# Nanobody mutations against SH3 and multiple ankyrin repeat domains protein 1

Target sequence: GPLGSDYIIKEKTVLLQKKDSEGFGFVLRGAKAQTPIEEFTPTPAFPALQYLESVDEGGVAWRAGLRMGDFLIEVNGQNVVKVGHRQVVNMIRQGGNTLMVKVVMVTRHPDM

Starting nanobody, numbered sequentially along the chain: QVQLQESGGGLVQAGGSLRLSCAASGSDSIIIFVSWDRQAPGKQRELVATIFGSGTTNYADSVKGRFTISRDNAKNTVYLQMNSLKPEDTAVYYCNALILEPDEPPRHYWGQGTQVTVSS

The predicted pose of the binder on its target:
Amino acid sequence: GPLGSDYIIKEKTVLLQKKDSEGFGFVLRGAKAQTPIEEFTPTPAFPALQYLESVDEGGVAWRAGLRMGDFLIEVNGQNVVKVGHRQVVNMIRQGGNTLMVKVVMVTRHPDM
Amino acid sequence: QVQLQESGGGLVQAGGSLRLSCAASGSDSIIIFVSWDRQAPGKQRELVATIFGSGTTNYADSVKGRFTISRDNAKNTVYLQMNSLKPEDTAVYYCNALILEPDEPPRHYWGQGTQVTVSS
């Protein structure tokens, strides 16, 4: 219907590299509802289970273009759309100081 | 539970200005975007302006240069400044927002609408 066609996703793929002494500069949060993860069906308004709850201004993620509200689609080449929070955190940690991530921004404007 | 309340509508002469306000209550959650839509009688609802959590803005072509969307985070309020109003701007204006609350799916909230009438 009209509401479903009103949302557009804009993809961003970024490579983050950090020093041992710092974090990537974001807080990851999962939309862990009462429903099981295997029942999650992505939509343009809710494209993935994990999202950036905050991004430290001036930090590694911020400088790469990541922003609060971005949804995580891939971590280091692996799809994480339907992956739970603890597993995604573990996947990020396994890359050490390097993280390649694809995210999407949800918008209503086609030229964003 | 997020609630959106519009205010600032009214009757104004062509060429005039109005400022609409959209106050959010009940949540300090992450806002993906806040938009203003409008609907004139017998017409489809149209997207007018959007402000994202990042502060980025976007406008419909019909209002560019005349309308400005802005946010006051301290008051948890989004504004739509409408200048150089034309009779074709007459509509009910709806504030709406896509919001992320912790441990919840994102939800789209809509206000009840505020009438703007521009007389010729």

All structures and binding outcomes here are predicted, not measured.

## Design 1: I30→V

Problem: What is the predicted effect of I30→V on binding?

Solution: An improvement. In CDR1, valine keeps isoleucine's contacts with target E53 and M68 and adds Y51, suggesting that the shorter hydrophobic side chain fits more snugly. This design becomes the template, the best so far and the basis for further mutations.

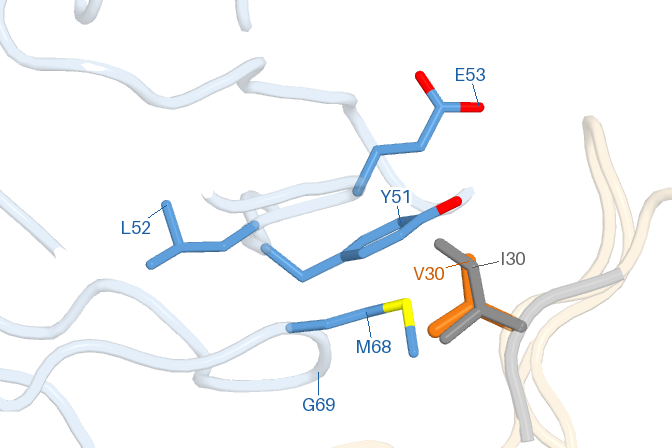
I30→V near target Y51, E53 and M68, with the old side chain gray, the new one orange and target residues blue. Here and below, any dashes link polar atoms that lie close in one sampled model; the description keeps to bonds found in a majority of the models.

## Design 2: I32→Y, T50→V, G53→A, P102→A

Problem: True or false: I32→Y, T50→V, G53→A and P102→A together strengthen predicted binding.

Solution: False; it falls sharply, and no reliable complex emerges. In the template, I32 meets target F71 and P102 meets target R29, while T50 and G53 only graze the surface. Crowding by tyrosine is plausible, but no single mutation can be blamed.

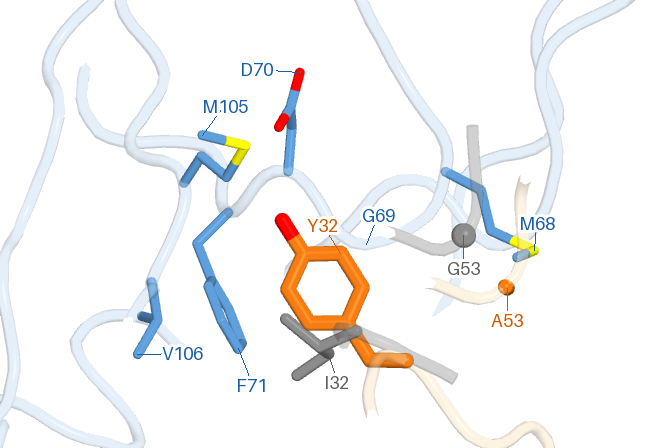
I32→Y and G53→A near target M68, F71 and V106.

## Design 3: S54→N

Problem: Should we worry that S54→N might wreck binding?

Solution: Yes, binding is predicted to worsen greatly. Both side chains lie against target R67, and the small contact changes elsewhere hardly explain the drop. This CDR2 position may have little room for a larger residue.

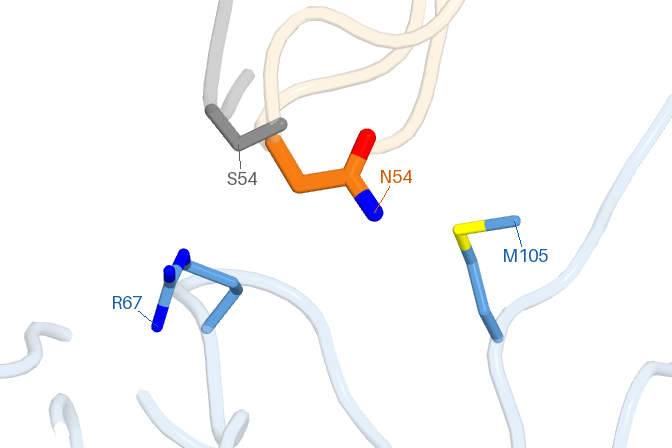
S54→N near target R67 and M105.

## Design 4: F33→A

Problem: What is the predicted outcome of F33→A?

Solution: A large reduction, with no dependable binding arrangement. The CDR1 phenylalanine spans target Y7, V106, T107 and R108. Alanine's methyl group probably leaves that broad patch uncovered.

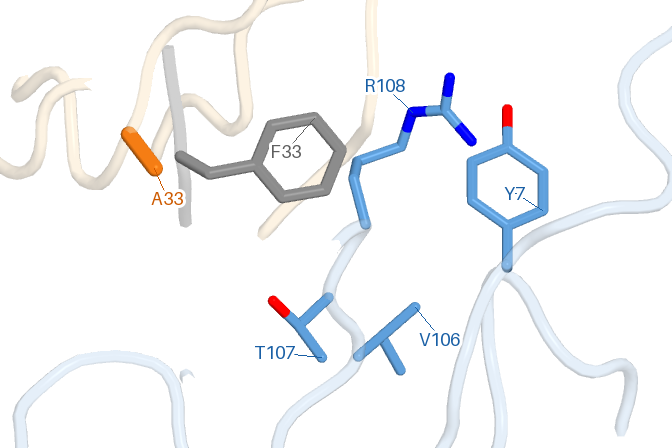
F33→A near target Y7, V106, T107 and R108.

## Design 5: D103→K

Problem: True or false: D103→K strengthens predicted binding.

Solution: False; it gets much weaker, and the nanobody cannot be placed with confidence. D103 in CDR3 forms a salt bridge with target R29, which lysine would likely turn into repulsion.

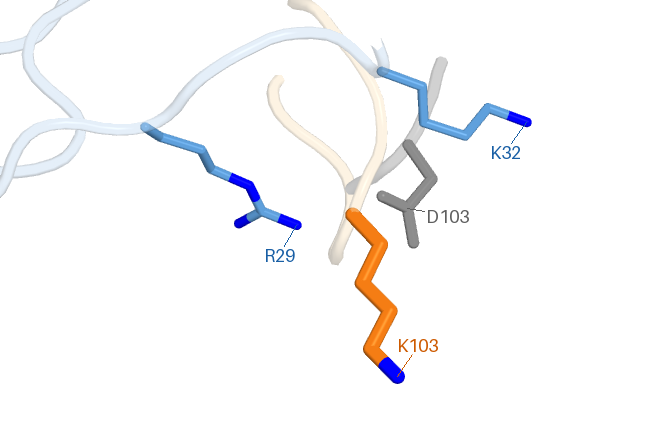
D103→K near target R29 and K32.

## Design 6: E104→Y

Problem: Is there reason to fear that E104→Y harms binding?

Solution: Yes, predicted binding drops steeply, leaving no trustworthy complex. E104 in CDR3 only brushes target A31 and K32, so its contacts explain little. Trading a negative charge for a bulky ring near that lysine may be unfavorable.

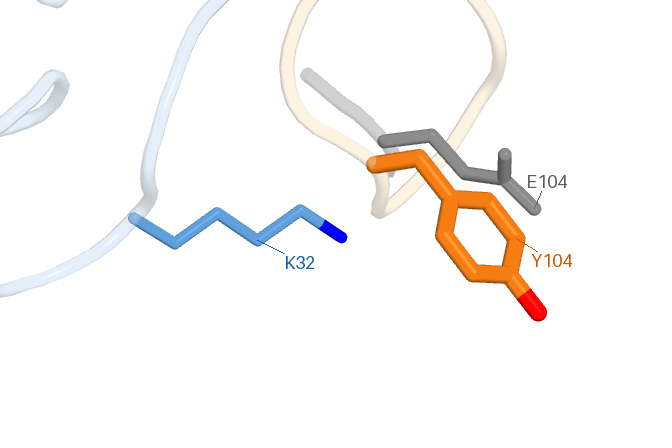
E104→Y near target K32.

## Design 7: S35→A, F52→Y, S54→G, E104→D

Problem: What do S35→A, F52→Y, S54→G and E104→D together do to predicted binding?

Solution: They improve it. In CDR2, Y52 keeps phenylalanine's contact with target M105 and adds hydrogen bonds to the D70 side chain and the G69 and D70 backbone, as its hydroxyl allows. D104 hydrogen-bonds to target Q34, G54 loosens the contact with target R67, and position 35 stays marginal.

Binder L47 also reaches target H109 and P110, and binder T50 bonds to the target R108 backbone. The credit cannot be divided, and all four mutations enter the template.

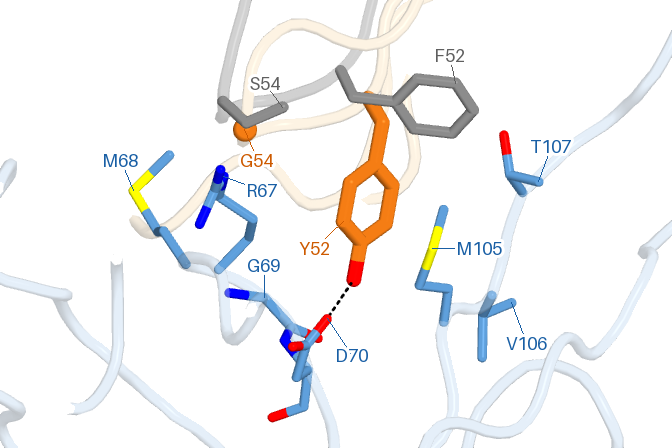
F52→Y and S54→G near target R67, G69, D70 and M105.

## Design 8: I31→E

Problem: True or false: I31→E strengthens predicted binding.

Solution: True, it improves. Both CDR1 side chains merely skim target M68, so contacts do not explain the gain. Glutamate may simply suit a position facing water. It joins the template.

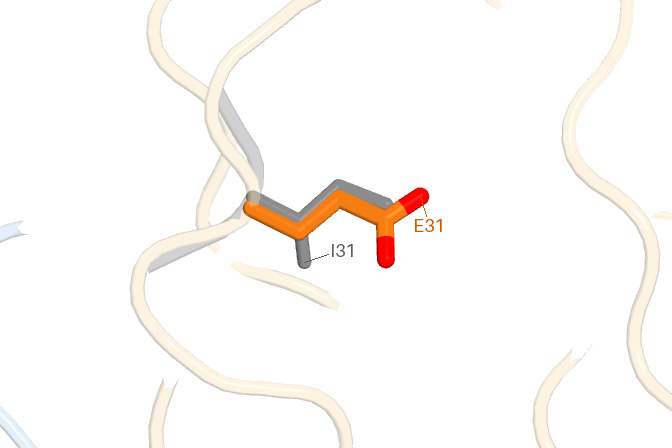
I31→E, with no target residue close enough to be drawn.

## Design 9: F33→M, Y52→I, N96→Y, L100→V

Problem: Should we worry about combining F33→M, Y52→I, N96→Y and L100→V?

Solution: Yes, binding is predicted to worsen. M33 keeps phenylalanine's partners, but I52 cannot hydrogen-bond to target G69 and D70. In CDR3, Y96 trades a hydrogen bond with target R108 for one with Y7, and V100 retains target Y51 but loses F71. Any of these changes could contribute, and the template stands.

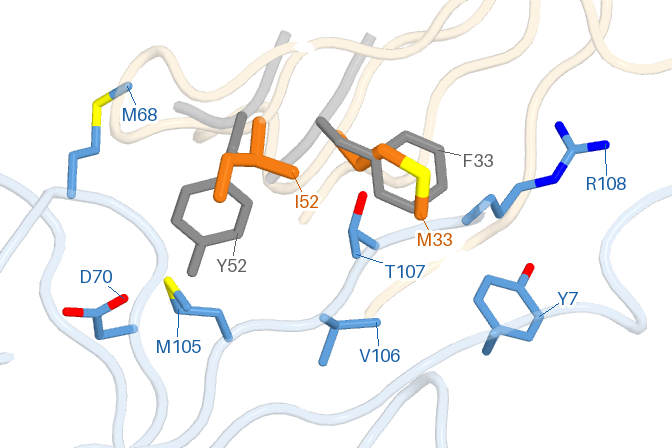
Y52→I and F33→M near target Y7, D70, M105 and R108.

## Design 10: V30→A, Y59→K, P102→S, R107→K

Problem: What is the predicted outcome of V30→A, Y59→K, P102→S and R107→K together?

Solution: A reduction. A30 gives up target E53 and M68 and only grazes Y51, while S102 loosens proline's hold on target R29. Binder positions 59 and 107 make little contact before or after. Lost packing is a plausible cause, though no mutation is isolated.

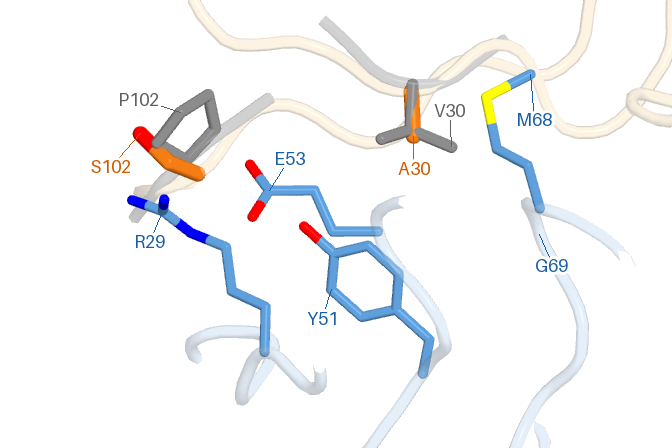
V30→A and P102→S near target R29, Y51, E53 and M68.

## Design 11: I32→L

Problem: True or false: I32→L strengthens predicted binding.

Solution: False; it gets weaker. Leucine keeps target F71 and adds G69, but binder Y52 loses its bonds to the target G69 and D70 backbone, and binder N58 its bond to target H109. The different branching may nudge CDR2 out of position.

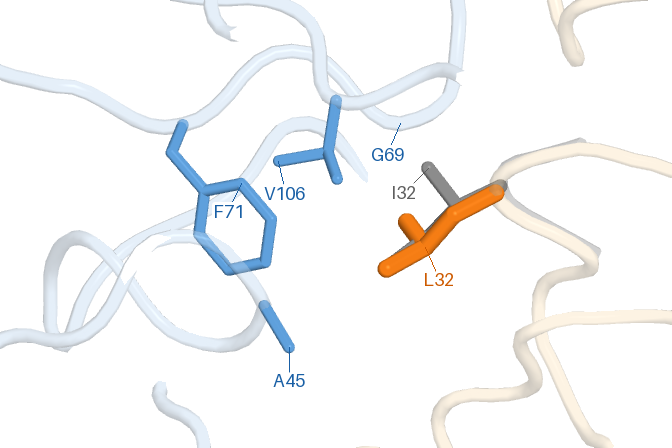
I32→L near target G69, F71 and V106.

## Design 12: F33→Y

Problem: Should we be concerned that F33→Y might spoil binding?

Solution: Yes, a large loss is predicted. The ring still meets target Y7, V106, T107 and R108, but binder H108 loses its hydrogen bond and packing with target Y7. The added hydroxyl may crowd this junction or be buried without a partner.

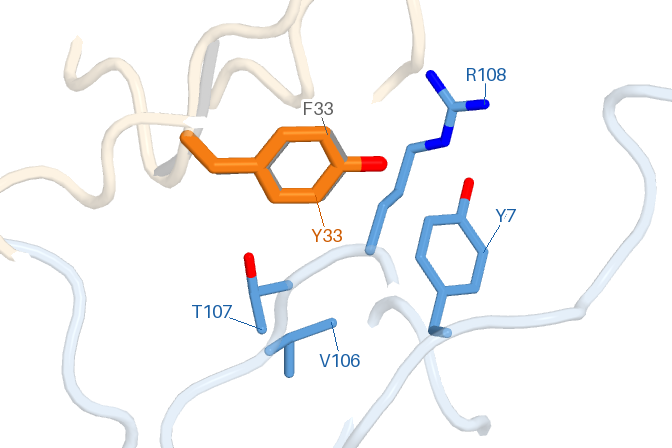
F33→Y near target Y7, V106, T107 and R108.

## Design 13: L100→F

Problem: How does L100→F affect predicted binding?

Solution: It greatly reduces it. Phenylalanine keeps target Y51 and F71 and adds A31 and F46, while binder W110 loses target P2. Extra contacts need not mean a better fit, and the rigid ring may be too bulky here.

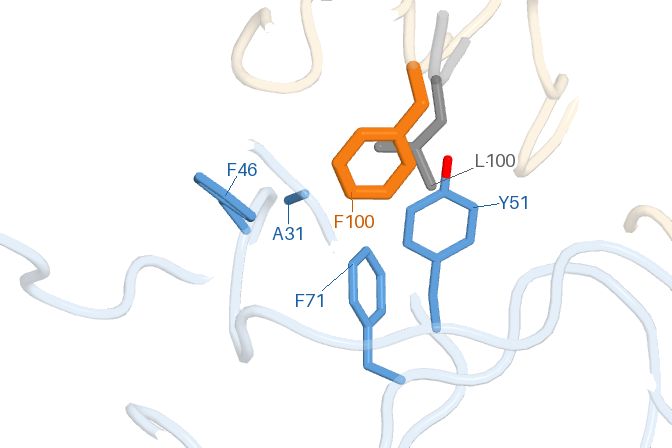
L100→F near target A31, F46, Y51 and F71.

## Design 14: G54→S, L100→I, D104→N, P105→R

Problem: True or false: G54→S, L100→I, D104→N and P105→R together strengthen predicted binding.

Solution: False; it weakens. S54 regains target R67, and N104 hydrogen-bonds to target R29, Y51 and the G30 backbone. However, I100 loses target F71 and R105 loses target Q34. Binder F33 also slips off target V106 and T107, and binder T50 loses its backbone bond to target R108. These losses may outweigh the new bonds, but the responsible mutation is unclear.

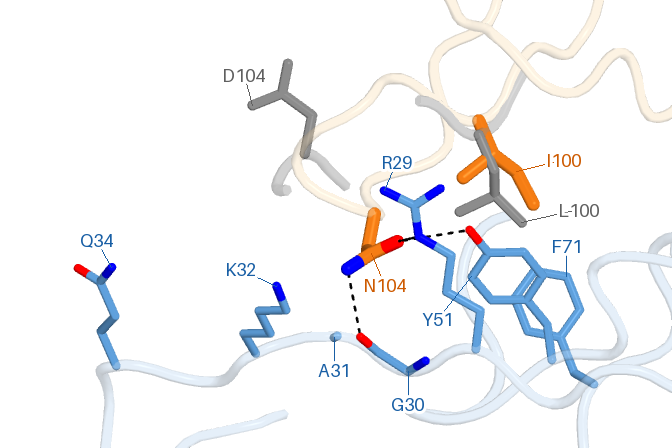
D104→N and L100→I near target R29, G30, Y51 and F71.

## Design 15: L100→I

Problem: Should we worry about L100→I on its own?

Solution: No, it is predicted to enhance binding. Isoleucine keeps target Y51 and F71, while binder P106 gains target F71 and binder I32 gains target G69. Branching nearer the backbone at the same size may help these neighbors settle. Design 14's loss therefore probably involves its other mutations. I100 enters the template.

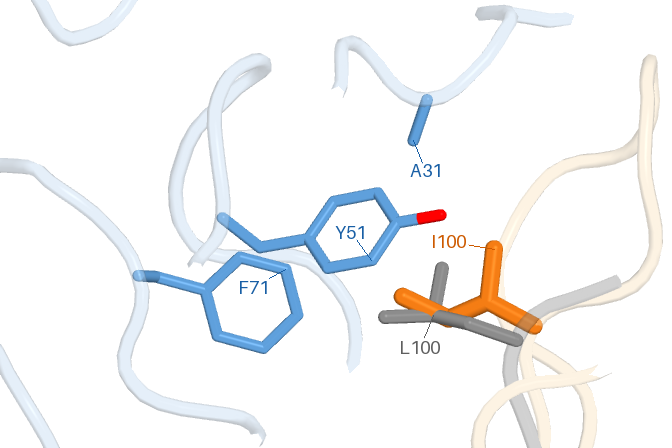
L100→I near target A31, Y51 and F71.

## Design 16: N58→V, N96→E, L98→K, R107→T

Problem: What is the predicted result of N58→V, N96→E, L98→K and R107→T together?

Solution: A large reduction, with no credible placement on the target. In the template, N58 hydrogen-bonds to target H109, N96 bonds to target R108, and L98 rests against target V106; R107 is peripheral. Valine cannot make the first bond, and lysine brings charge to a hydrophobic contact, but individual effects remain unknown.

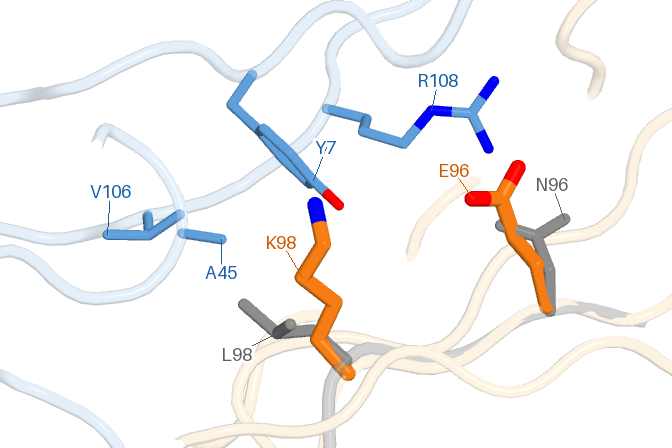
L98→K and N96→E near target Y7, V106 and R108, with the variant laid onto the template's pose.

## Design 17: V30→N, Y52→D, D104→Q, P106→M

Problem: True or false: V30→N, Y52→D, D104→Q and P106→M together strengthen predicted binding.

Solution: False; it becomes far weaker, and the nanobody shifts on the target. N30 loses valine's close packing. D52 loses tyrosine's hydrogen bonds and may be repelled by target D70. Q104 stays marginal, while M106 keeps target F46 and F71 and adds A45. The damage plausibly comes from positions 30 and 52, though neither is isolated.

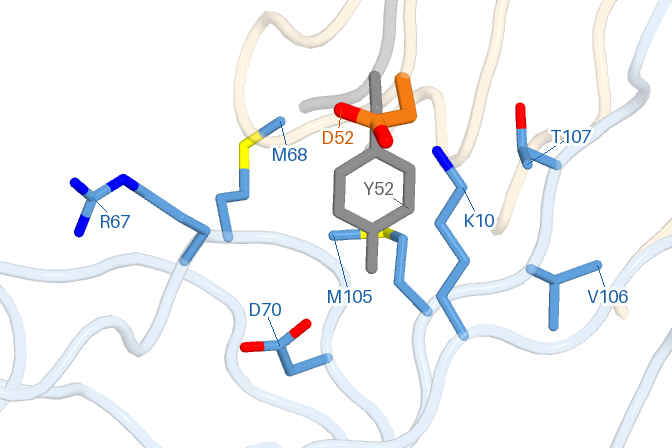
Y52→D near target D70, M105 and T107.

## What the predictions favor

Design 15 is the best overall, with a confidently modelled interface and far better predicted binding than the start. It carries I30→V, I31→E, S35→A, F52→Y, S54→G, L100→I and E104→D.

Final sequence: QVQLQESGGGLVQAGGSLRLSCAASGSDSVEIFVAWDRQAPGKQRELVATIYGGGTTNYADSVKGRFTISRDNAKNTVYLQMNSLKPEDTAVYYCNALIIEPDDPPRHYWGQGTQVTVSS

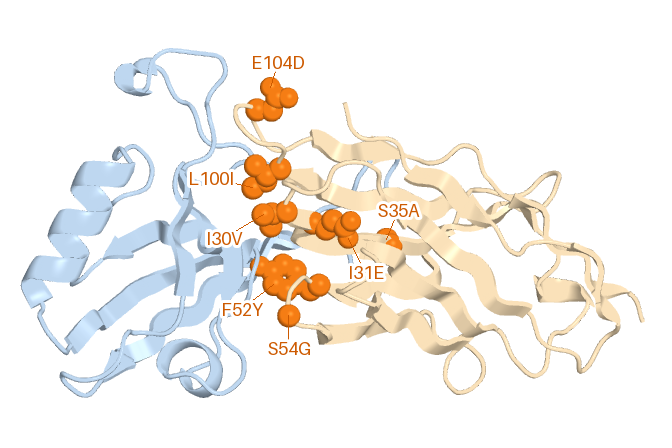
The final complex, with the target pale blue, the binder pale orange and side chains that differ from the start as orange spheres.

The predictions favor closely fitted hydrophobic residues: V30 against target Y51, E53 and M68, I32 against target G69 and F71, and I100 against target Y51 and F71. Binder F33 covers target Y7 and V106 through R108, supported by binder L98, while binder P105 and P106 meet target F46.

Around this core, they favor matched polar partners. Binder Y52 bonds to target G69 and D70, binder D37, T50 and N96 engage target R108, and binder N58 and H108 bond to target H109 and Y7, respectively. Most of these are not tested singly. Glutamate suits binder position 31, and the best design keeps glycine at 54 and acids at 103 and 104.

The binder changes to avoid are alanine or tyrosine at 33, leucine at 32, asparagine at 54, phenylalanine at 100, lysine at 103 and tyrosine at 104. On this target, predicted binding appears to reward precise shape over added bulk.